The target is Dictyostelium discoideum probable DNA replication complex GINS protein PSF1 (gins1): MFTKTAIELIKELRGTDSIPHYNDTSIKATIDEMIALYEDLIKTITEHKEQKKEPFYLQHAITFHNSINRDKRCILAYLNERLNRIKEYRWSSGQSLLPDQLKERLSQNEIQFFSEYDKILTEYNSKVGLDLTIDPQPPKELYIEVRVIKELGEVVLNSGCTVNLNLNTTHFLKRSDITNLVKNGSLEHII

The starting antibody Fv, numbered sequentially along each chain: VH: QVQLVQSGAEVKKPGASVKVSCKAFGYTFTGYYLHWVRQAPGQGLEWVGWIYPNSGGTNYAQKFQGRVTMTRDTSISTAYMELSRLRSDDTAVYYCARLGDSYRSSGYYFDYWGQGTMVTVSS VL: DIQMTQSPSSVSASVGDRVTIACRASQSISNYLNWYQQRPGKAPQLLIYAASSLQSGVPSRFSGSGSGTDFTLTINSLQPEDFATYYCQQYYSTPYTFGGGTKLEIK

Folding the sequences together gives this model.
């Protein structure tokens, strides 16, 4: 049965609310299956071209092709979901350091990814004067009225909306979009 | 309902071995690290090590390296800790504890504990 | 190994009192610190994780603070059921280590 190992990678990840140990063995096995399927695909096409065509060779080729694509999608989904969980960990923990329990679960590339992600986030927080991972709790009020204290001009909010935050203007904005701007003193909450 | 049930009390002589079991109920056994922690009578808590039931991988505190072996049987959702060459200072209650971890909460803590297994080492 | 030093080793207090327990790590552990409560004859139970985050079902009279090397557990308005031994535990680096415990005795 093709793609069994690749499906088990996805099941492993969906079976936990943590970041499980990087499954290098199953990834290598899935890649080896993809290579074998590709070789079978080429052999099937070549043999039917050089010899009298069988009416089912197209069905065999399509099966190999679809199995290769499924294996590929499973590996990419596995790797991408692990990276998303690593990013979310950095946000939820607020810490630049990985505890040993988590670090031992990650591949070398994933540890490097965390380091580079942390570096980028830390540099951005430093430039805006905020720690974006401080206080990830839901706001008590969804929208608040704010006054612009520091000229910010055109700003793209977390929701994707663009607003003009000109000095001394007032706005009624979603708290989650502007929490950092209030904390750094660019906006003042009007009570 | 998550539960960890441990084997009964053991009395052993110095130099012997003991094997404590920990059977898991109410959760996916292979999805969580299982830790072992001991507590000598009237003393504090001491970490022994962990096992990851999915892979069988282990990590032991250096103090126990070479004397402790942690294993599991995934077909019956049971983990084991075997401690060899017992000494009188190995007398303790041995706990298994599940590591609750979630990348969303960033917490790494023992959320469910077994009832403990008293191991007494005396001549 | 990261040593966890807990003080005081015991405290005697009355119902309604405010009690503070200190825990110090031998090196920085960021906020990777848990607090456990252990009642006599029972397994420990989690009170606080990540230094200050209260576990579900734990009364709000418990609070934790600190980061780096110095941490505190505070119990406001002590209740009779709070008679227990309290342990801090670091989870930054293996071996995971616990404080020596603080035995809370109710007068």
């Amino acid at each position: 049965m093709f793609t069994k190992t690749a499906i088990e990678l996805i099941k492993e990840l969906r079976g936990t609310d943590s970041i499980p140990h990087y499954n290098d063995t199953s990834i290598k096995a899935t890649i080896d299956e993809m290579i074998a399927l590709y070789e079978d695909l080429i052999k099937t096409i070549t043999e039917h071209k050089e010899q009298k065509k069988e009416p089912f060779y197209l069905q065999h080729a399509i099966t190999f092709h679809n199995s290769i694509n499924r294996d590929k999608r499973c590996i990419l989904a596995y790797l991408n979901e692990r990276l998303n969980r690593i990013k979310e960990y950095r946000w939820s923990s607020g810490q630049s350091l990985l505890p040993d329990q988590l670090k031992e679960r990650l591949s070398q590339n994933e540890i490097q990814f965390f380091s580079e992600y942390d570096k980028i986030l830390t540099e951005y927080n430093s430039k805006v004067g905020l720690d974006l991972t401080i206080d990830p709790q839901p706001p008590k009020e969804l929208y608040i009225e704010v006054r612009v204290i520091k000229e910010l001009g055109e700003v793209v909010l977390n929701s994707g909306c663009t607003v003009n935050l000109n000095l001394n203007t007032t706005h009624f904005l979603k708290r989650s979009d502007i929490t950092n701007l209030v904390k750094n003193g660019s906006l003042e909450h009007i009570i | 309902q998550v539960q960890l049930v441990q084997s009964g009390a053991e009395v052993k002589k110095p130099g012997a071995s003991v094997k404590v079991s920990c059977k898991a109920f109410g959760y996916t056994f292979t999805g969580y690290y299982l830790h072992w922690v001991r507590q000598a009578p009237g003393q504090g808590l001491e970490w022994v090590g962990w096992i990851y039931p999915n892979s069988g991988g282990t990590n032991y505190a250096q103090k126990f390296q070479g004397r402790v072996t942690m294993t599991r049987d995934t077909s019956i959702s049971t983990a084991y800790m075997e401690l060899s060459r017992l000494r009188s200072d190995d007398t303790a209650v041995y706990y298994c504890a599940r590591l609750g971890d979630s990348y969303r909460s960033s917490g790494y803590y023992f959320d469910y504990w077994g009832q403990g297994t008293m191991v007494t080492v005396s001549s | 190994d990261i040593q966890m030093t807990q003080s005081p080793s015991s405290v005697s207090a009355s119902v309604g009192d405010r009690v503070t327990i200190a825990c110090r790590a031998s090196q920085s552990i960021s906020n990777y610190l848990n607090w456990y409560q252990q009642r006599p004859g029972k397994a420990p139970q989690l009170l606080i994780y990540a230094a200050s985050s209260l576990q579900s079902g734990v009364p709000s009279r418990f609070s934790g603070s600190g980061s780096g090397t110095d941490f505190t557990l505070t119990i406001n308005s002590l209740q009779p059921e709070d008679f227990a031994t309290y342990y801090c535990q670091q989870y930054y680096s293996t071996p995971y280590t616990f404080g020596g415990g603080t035995k809370l005795e109710i007068k």

Every structure and binding outcome here comes from computation rather than experiment.

Q: Heavy-chain S106 rests against target Y89 and S93, and heavy-chain Y108 against target Y89, P99 and Q101. What do S106->T and Y108->F do?

A: The pair is computed to be neutral, so the starting design remains the incumbent. Threonine adds contact with target S92, while phenylalanine trades target Y89 for L102. Gains and losses probably cancel.

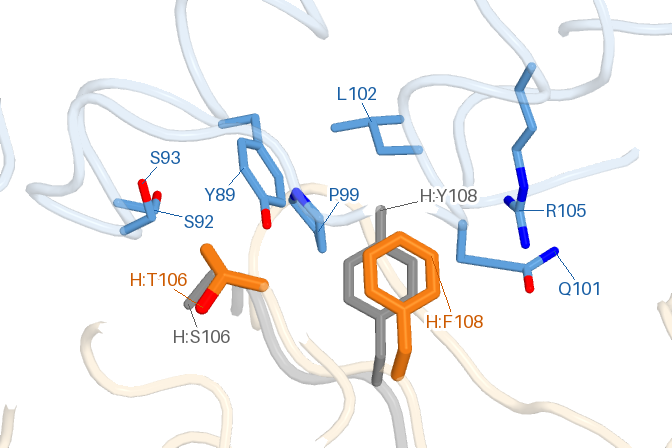
Heavy-chain S106->T and Y108->F near target Y89, S92 and L102, with old side chains gray, new ones orange and target residues blue. These views use one predicted model apiece and draw its polar contacts as dashes; the text follows the consensus of the predictions, so the two can differ.

Q: What about heavy-chain Y103->E and R104->K? The tyrosine lies against target D17, S18, I19, R85 and E88, and the arginine forms a salt bridge with D17.

A: This variant is computed to be strongly unfavorable and is dropped. No reliable pose emerges. Replacing a broad aromatic anchor with an acid near target D17 and E88 is a plausible cause, though neither mutation is tested alone.

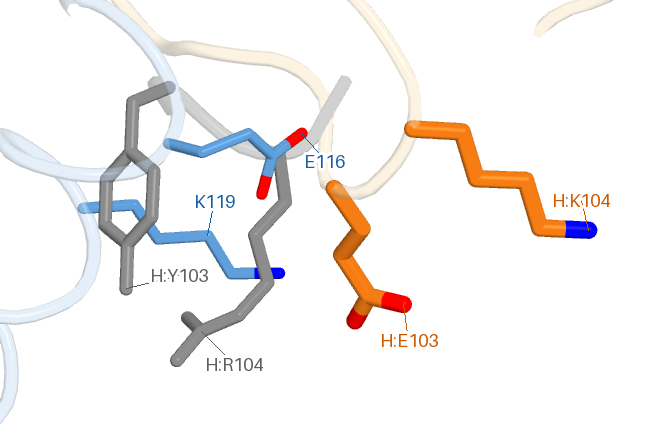
Heavy-chain Y103->E and R104->K with target E116 and K119, the old binder overlaid on the new pose.

Q: How do heavy-chain L34->M, N59->K and Y108->M fare? Only the tyrosine has steady contacts beforehand, with target Y89, P99 and Q101.

A: Computed to be favorable, this variant becomes the incumbent. The lysine forms a salt bridge with target E104, heavy-chain M108 only grazes the target, and M34 makes no steady contact. The first heavy-chain binding loop also reaches target G15 and T16. The charge pairing may help, but the mutations share the credit.

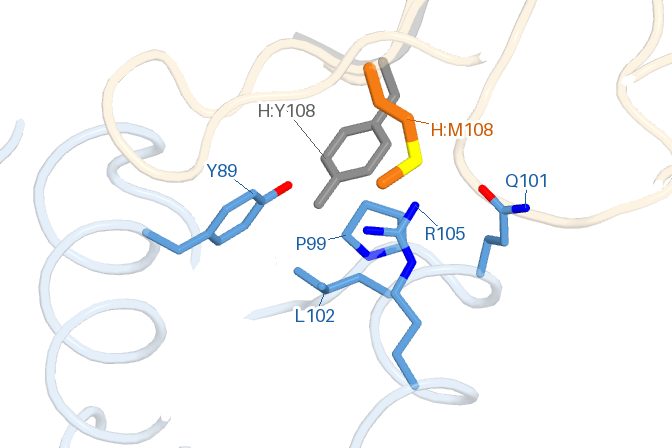
Heavy-chain Y108->M near target Y89, P99 and Q101.

Q: Heavy-chain N54 brushes target E12, heavy-chain M108 skims target P99, Q101, L102 and R105, and light-chain S28 has no steady partner. What follows from N54->K, M108->F and S28->D?

A: The set is computed to be slightly unfavorable and is not kept. Lysine pairs with target E12, phenylalanine settles against target Y89, P99, Q101 and L102, and aspartate stays unengaged. Losing the contacts with target G15 and T16 may offset these gains.

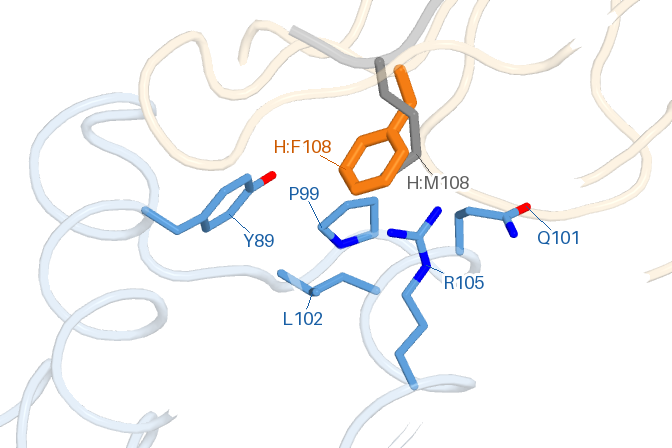
Heavy-chain M108->F near target Y89, P99 and L102.

Q: Suppose heavy-chain M108->F comes with S102->A, whose serine lightly touches target D17 and S18?

A: The result is computed to be neutral, and the incumbent stays. Alanine makes no steady contact, phenylalanine meets target Q101 and L102, and heavy-chain D101 and Y103 pick up target S18, perhaps compensating for the serine.

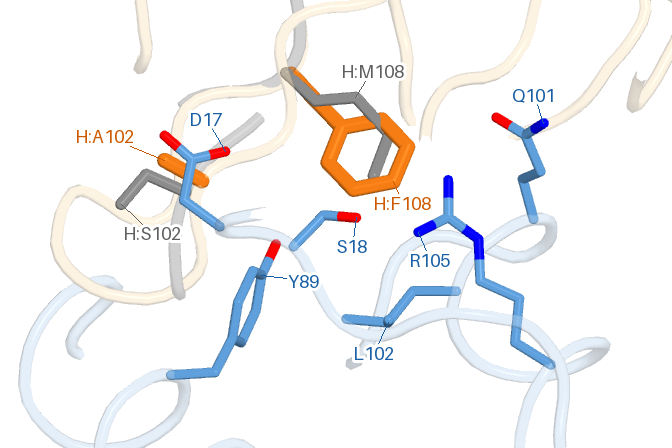
Heavy-chain S102->A and M108->F with target D17, S18 and Q101, the old binder overlaid on the new pose.

Q: And if heavy-chain M108->F accompanies Y52->F, whose tyrosine leans on target H21?

A: That pairing is computed to be unfavorable and is discarded. Heavy-chain F52 still meets target H21, and heavy-chain F108 covers target Y89, P99, Q101 and L102, but contacts with target G15 and T16 disappear. The missing hydroxyl or the shifted loop could be responsible.

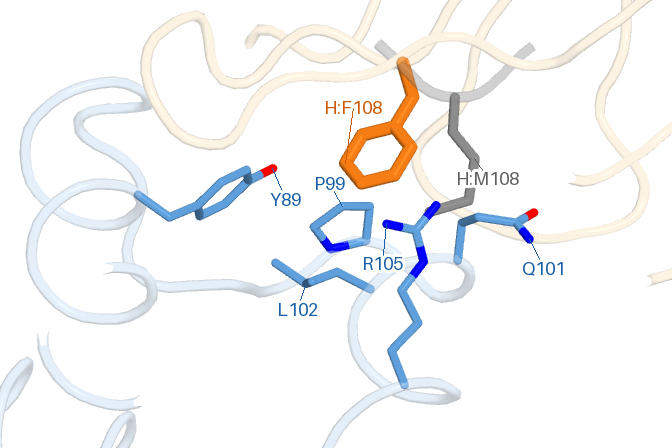
Heavy-chain M108->F beside target Y89, Q101 and L102.

Q: Heavy-chain N54 only just reaches target E12. What does N54->H do alongside heavy-chain M108->F?

A: The change is computed to be slightly unfavorable, leaving the incumbent in place. Histidine grazes target N23, phenylalanine fills the same patch, and target G15 and T16 are released again. Extra aromatic packing here seems insufficient to improve the design.

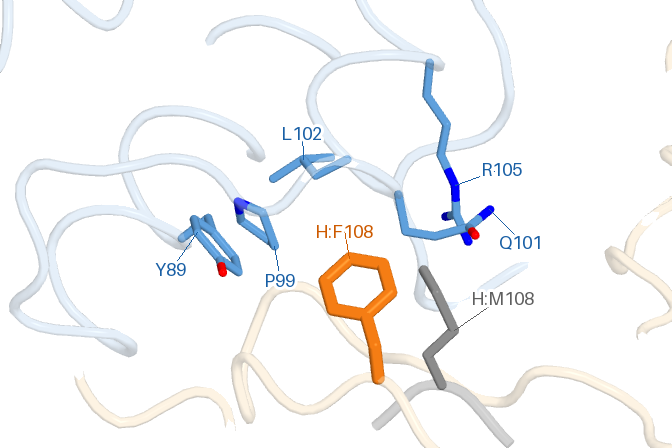
Heavy-chain M108->F among target Y89, P99 and Q101.

Q: What happens with heavy-chain L99->Q plus light-chain A50->K and Q55->E? The leucine skims target Q101 and R105, while neither light-chain residue has a steady contact.

A: Together they are computed to be favorable, and all are carried forward. Heavy-chain Q99 hydrogen-bonds to target Q101, light-chain K50 bonds to both the backbone and side chain of target S92, and light-chain E55 stays unengaged. Supplying polar partners for polar target groups is the likely benefit. Contacts with target G15 and T16 vanish here too, so their loss alone cannot explain the earlier setbacks.

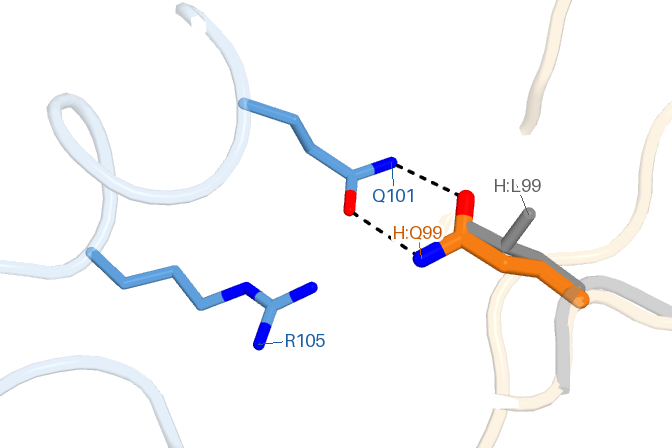
Heavy-chain L99->Q with target Q101 and R105, the old binder overlaid on the new pose.

Q: The backbone of heavy-chain S105 hydrogen-bonds to target S92, as does light-chain K50, while light-chain S30 bonds to target Q95. How do S105->N, K50->A and S30->G compare?

A: They are computed to be neutral and are not adopted. All those bonds go, but others appear, including heavy-chain Y103 to target S92 and light-chain S52 to target Q137. The lysine's bonds therefore look replaceable.

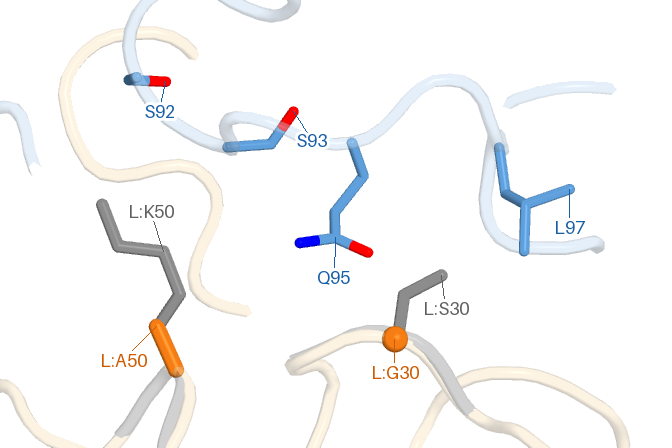
Light-chain S30->G and K50->A near target S92 and Q95.

Q: What if light-chain K50->A instead joins heavy-chain Q99->L and M108->F? The lysine bonds to target S92, the glutamine to target Q101, and the methionine now rests on target P99 and L102.

A: This combination is computed to be unfavorable, so the incumbent holds. Leucine and alanine lose the hydrogen bonds, while phenylalanine contacts target P99, Q101 and L102. Since the other two mutations each appear in a neutral variant, suspicion falls on losing the glutamine, without proof.

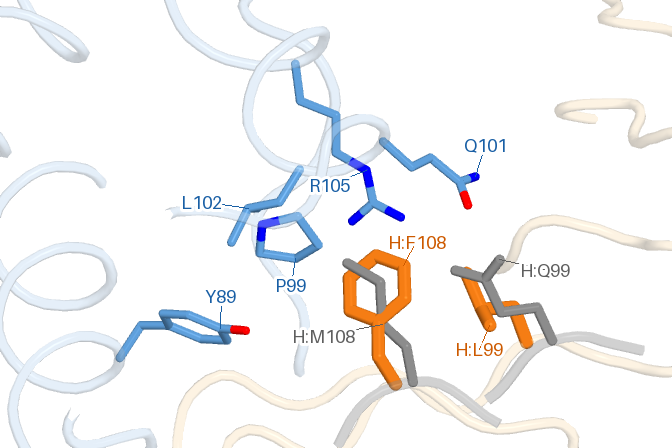
Heavy-chain Q99->L and M108->F near target P99, Q101 and L102.

Q: Heavy-chain Y103 sits among target D17, I19, R85 and E88, and light-chain K50 bonds to target S92. What comes of Y103->H with K50->S?

A: The variant is computed to be strongly unfavorable and is set aside. Its pose is too uncertain to assign contacts. Because losing the lysine is tolerated elsewhere, the likelier cause is that histidine's smaller, more polar ring cannot replace the tyrosine.

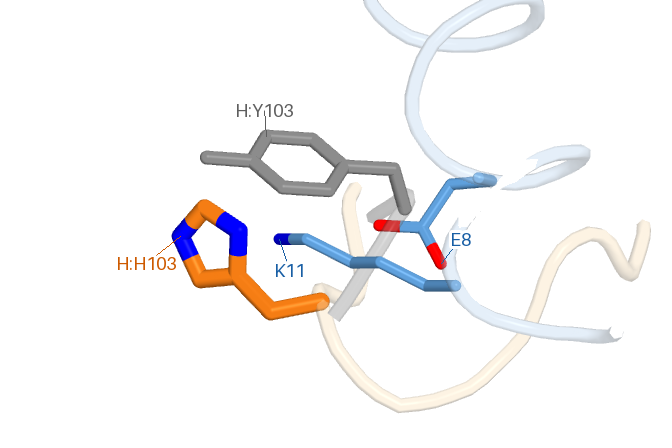
Heavy-chain Y103->H with target E8 and K11, the old binder overlaid on the new pose.

Q: How about heavy-chain G100->V with light-chain T94->Y and Y96->W? The glycine lacks steady contacts, the threonine brushes target D100, and the old tyrosine brushes target Q101.

A: This set is computed to be favorable and becomes the incumbent. Light-chain Y94 lies across target D100, Q101 and E104, hydrogen-bonding to E104 and, through its own backbone, to D100. Valine has no steady partner, and tryptophan only grazes target Q101. The new tyrosine's reach is the most visible explanation, although its effect is not isolated.

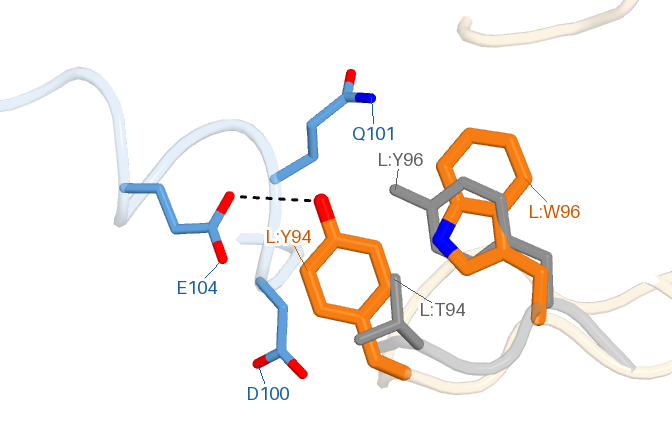
Light-chain T94->Y and Y96->W with target D100, Q101 and E104, the old binder overlaid on the new pose.

Q: Heavy-chain Y33 presses against target Q101 and hydrogen-bonds to target R105. What does Y33->D do alone?

A: It is computed to be slightly unfavorable and is not retained. Aspartate hydrogen-bonds to target Q101 and forms a salt bridge with R105. Heavy-chain D101 already pairs with that arginine, so another acid may not repay the cost of shedding its water.

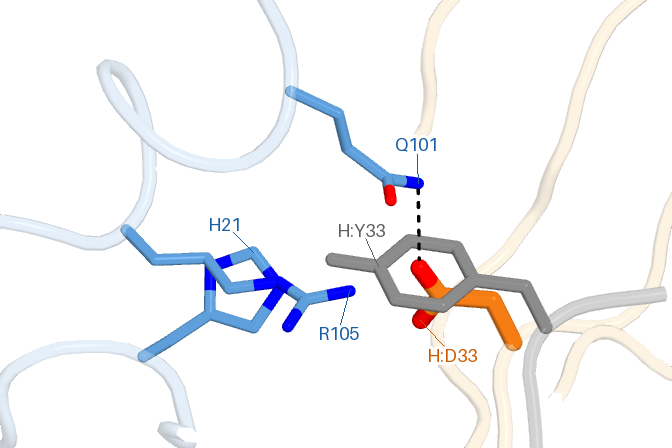
Heavy-chain Y33->D near target H21, Q101 and R105.

Q: What about heavy-chain Y33->S and D101->E, where both old residues engage target R105 and the tyrosine also touches target Q101?

A: Computed to be neutral, the pair leaves the incumbent unchanged. Serine scarcely reaches target Q101, while the longer glutamate keeps the salt bridge and adds a hydrogen bond to target S18, possibly making up for the lost ring.

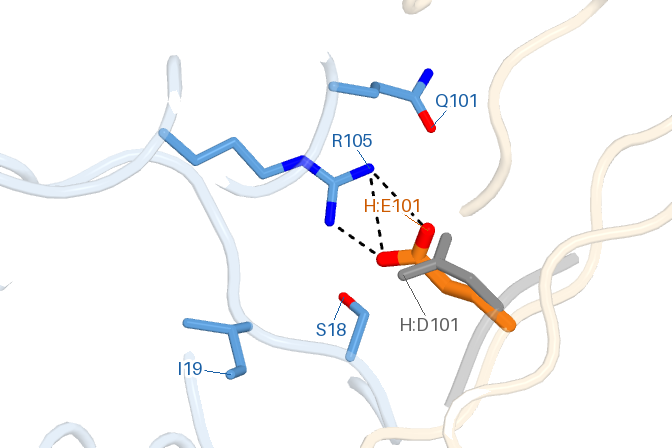
Heavy-chain D101->E near target S18 and R105.

The best design carries heavy-chain L34->M, N59->K, L99->Q, G100->V and Y108->M with light-chain A50->K, Q55->E, T94->Y and Y96->W. It has a confidently predicted interface and is computed to be strongly favorable relative to the start: VH: QVQLVQSGAEVKKPGASVKVSCKAFGYTFTGYYMHWVRQAPGQGLEWVGWIYPNSGGTKYAQKFQGRVTMTRDTSISTAYMELSRLRSDDTAVYYCARQVDSYRSSGMYFDYWGQGTMVTVSS VL: DIQMTQSPSSVSASVGDRVTIACRASQSISNYLNWYQQRPGKAPQLLIYKASSLESGVPSRFSGSGSGTDFTLTINSLQPEDFATYYCQQYYSYPWTFGGGTKLEIK

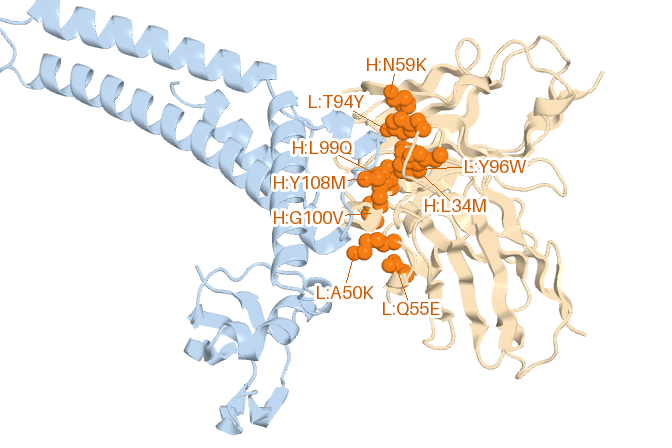
The final complex, with the target pale blue, the binder pale orange and mutated side chains as orange spheres.

The predictions favor a tyrosine at heavy-chain 103, set against target D17, I19, R85 and E88. Along the target's 100 to 105 stretch, they favor complementary polar partners: heavy-chain K59 and light-chain Y94 for target E104, heavy-chain Q99 for target Q101, and an acid at heavy-chain 101 for target R105. Light-chain Y32, Y91 and Y92 give aromatic cover to target L97 through P99, while heavy-chain residues 104 to 106 and the apparently replaceable light-chain K50 hydrogen-bond to target S92.

The predictions argue against replacing heavy-chain Y103 and, more mildly, against aspartate at heavy-chain 33. No variant with phenylalanine at heavy-chain 108 improves on its incumbent, even when the ring adds contacts.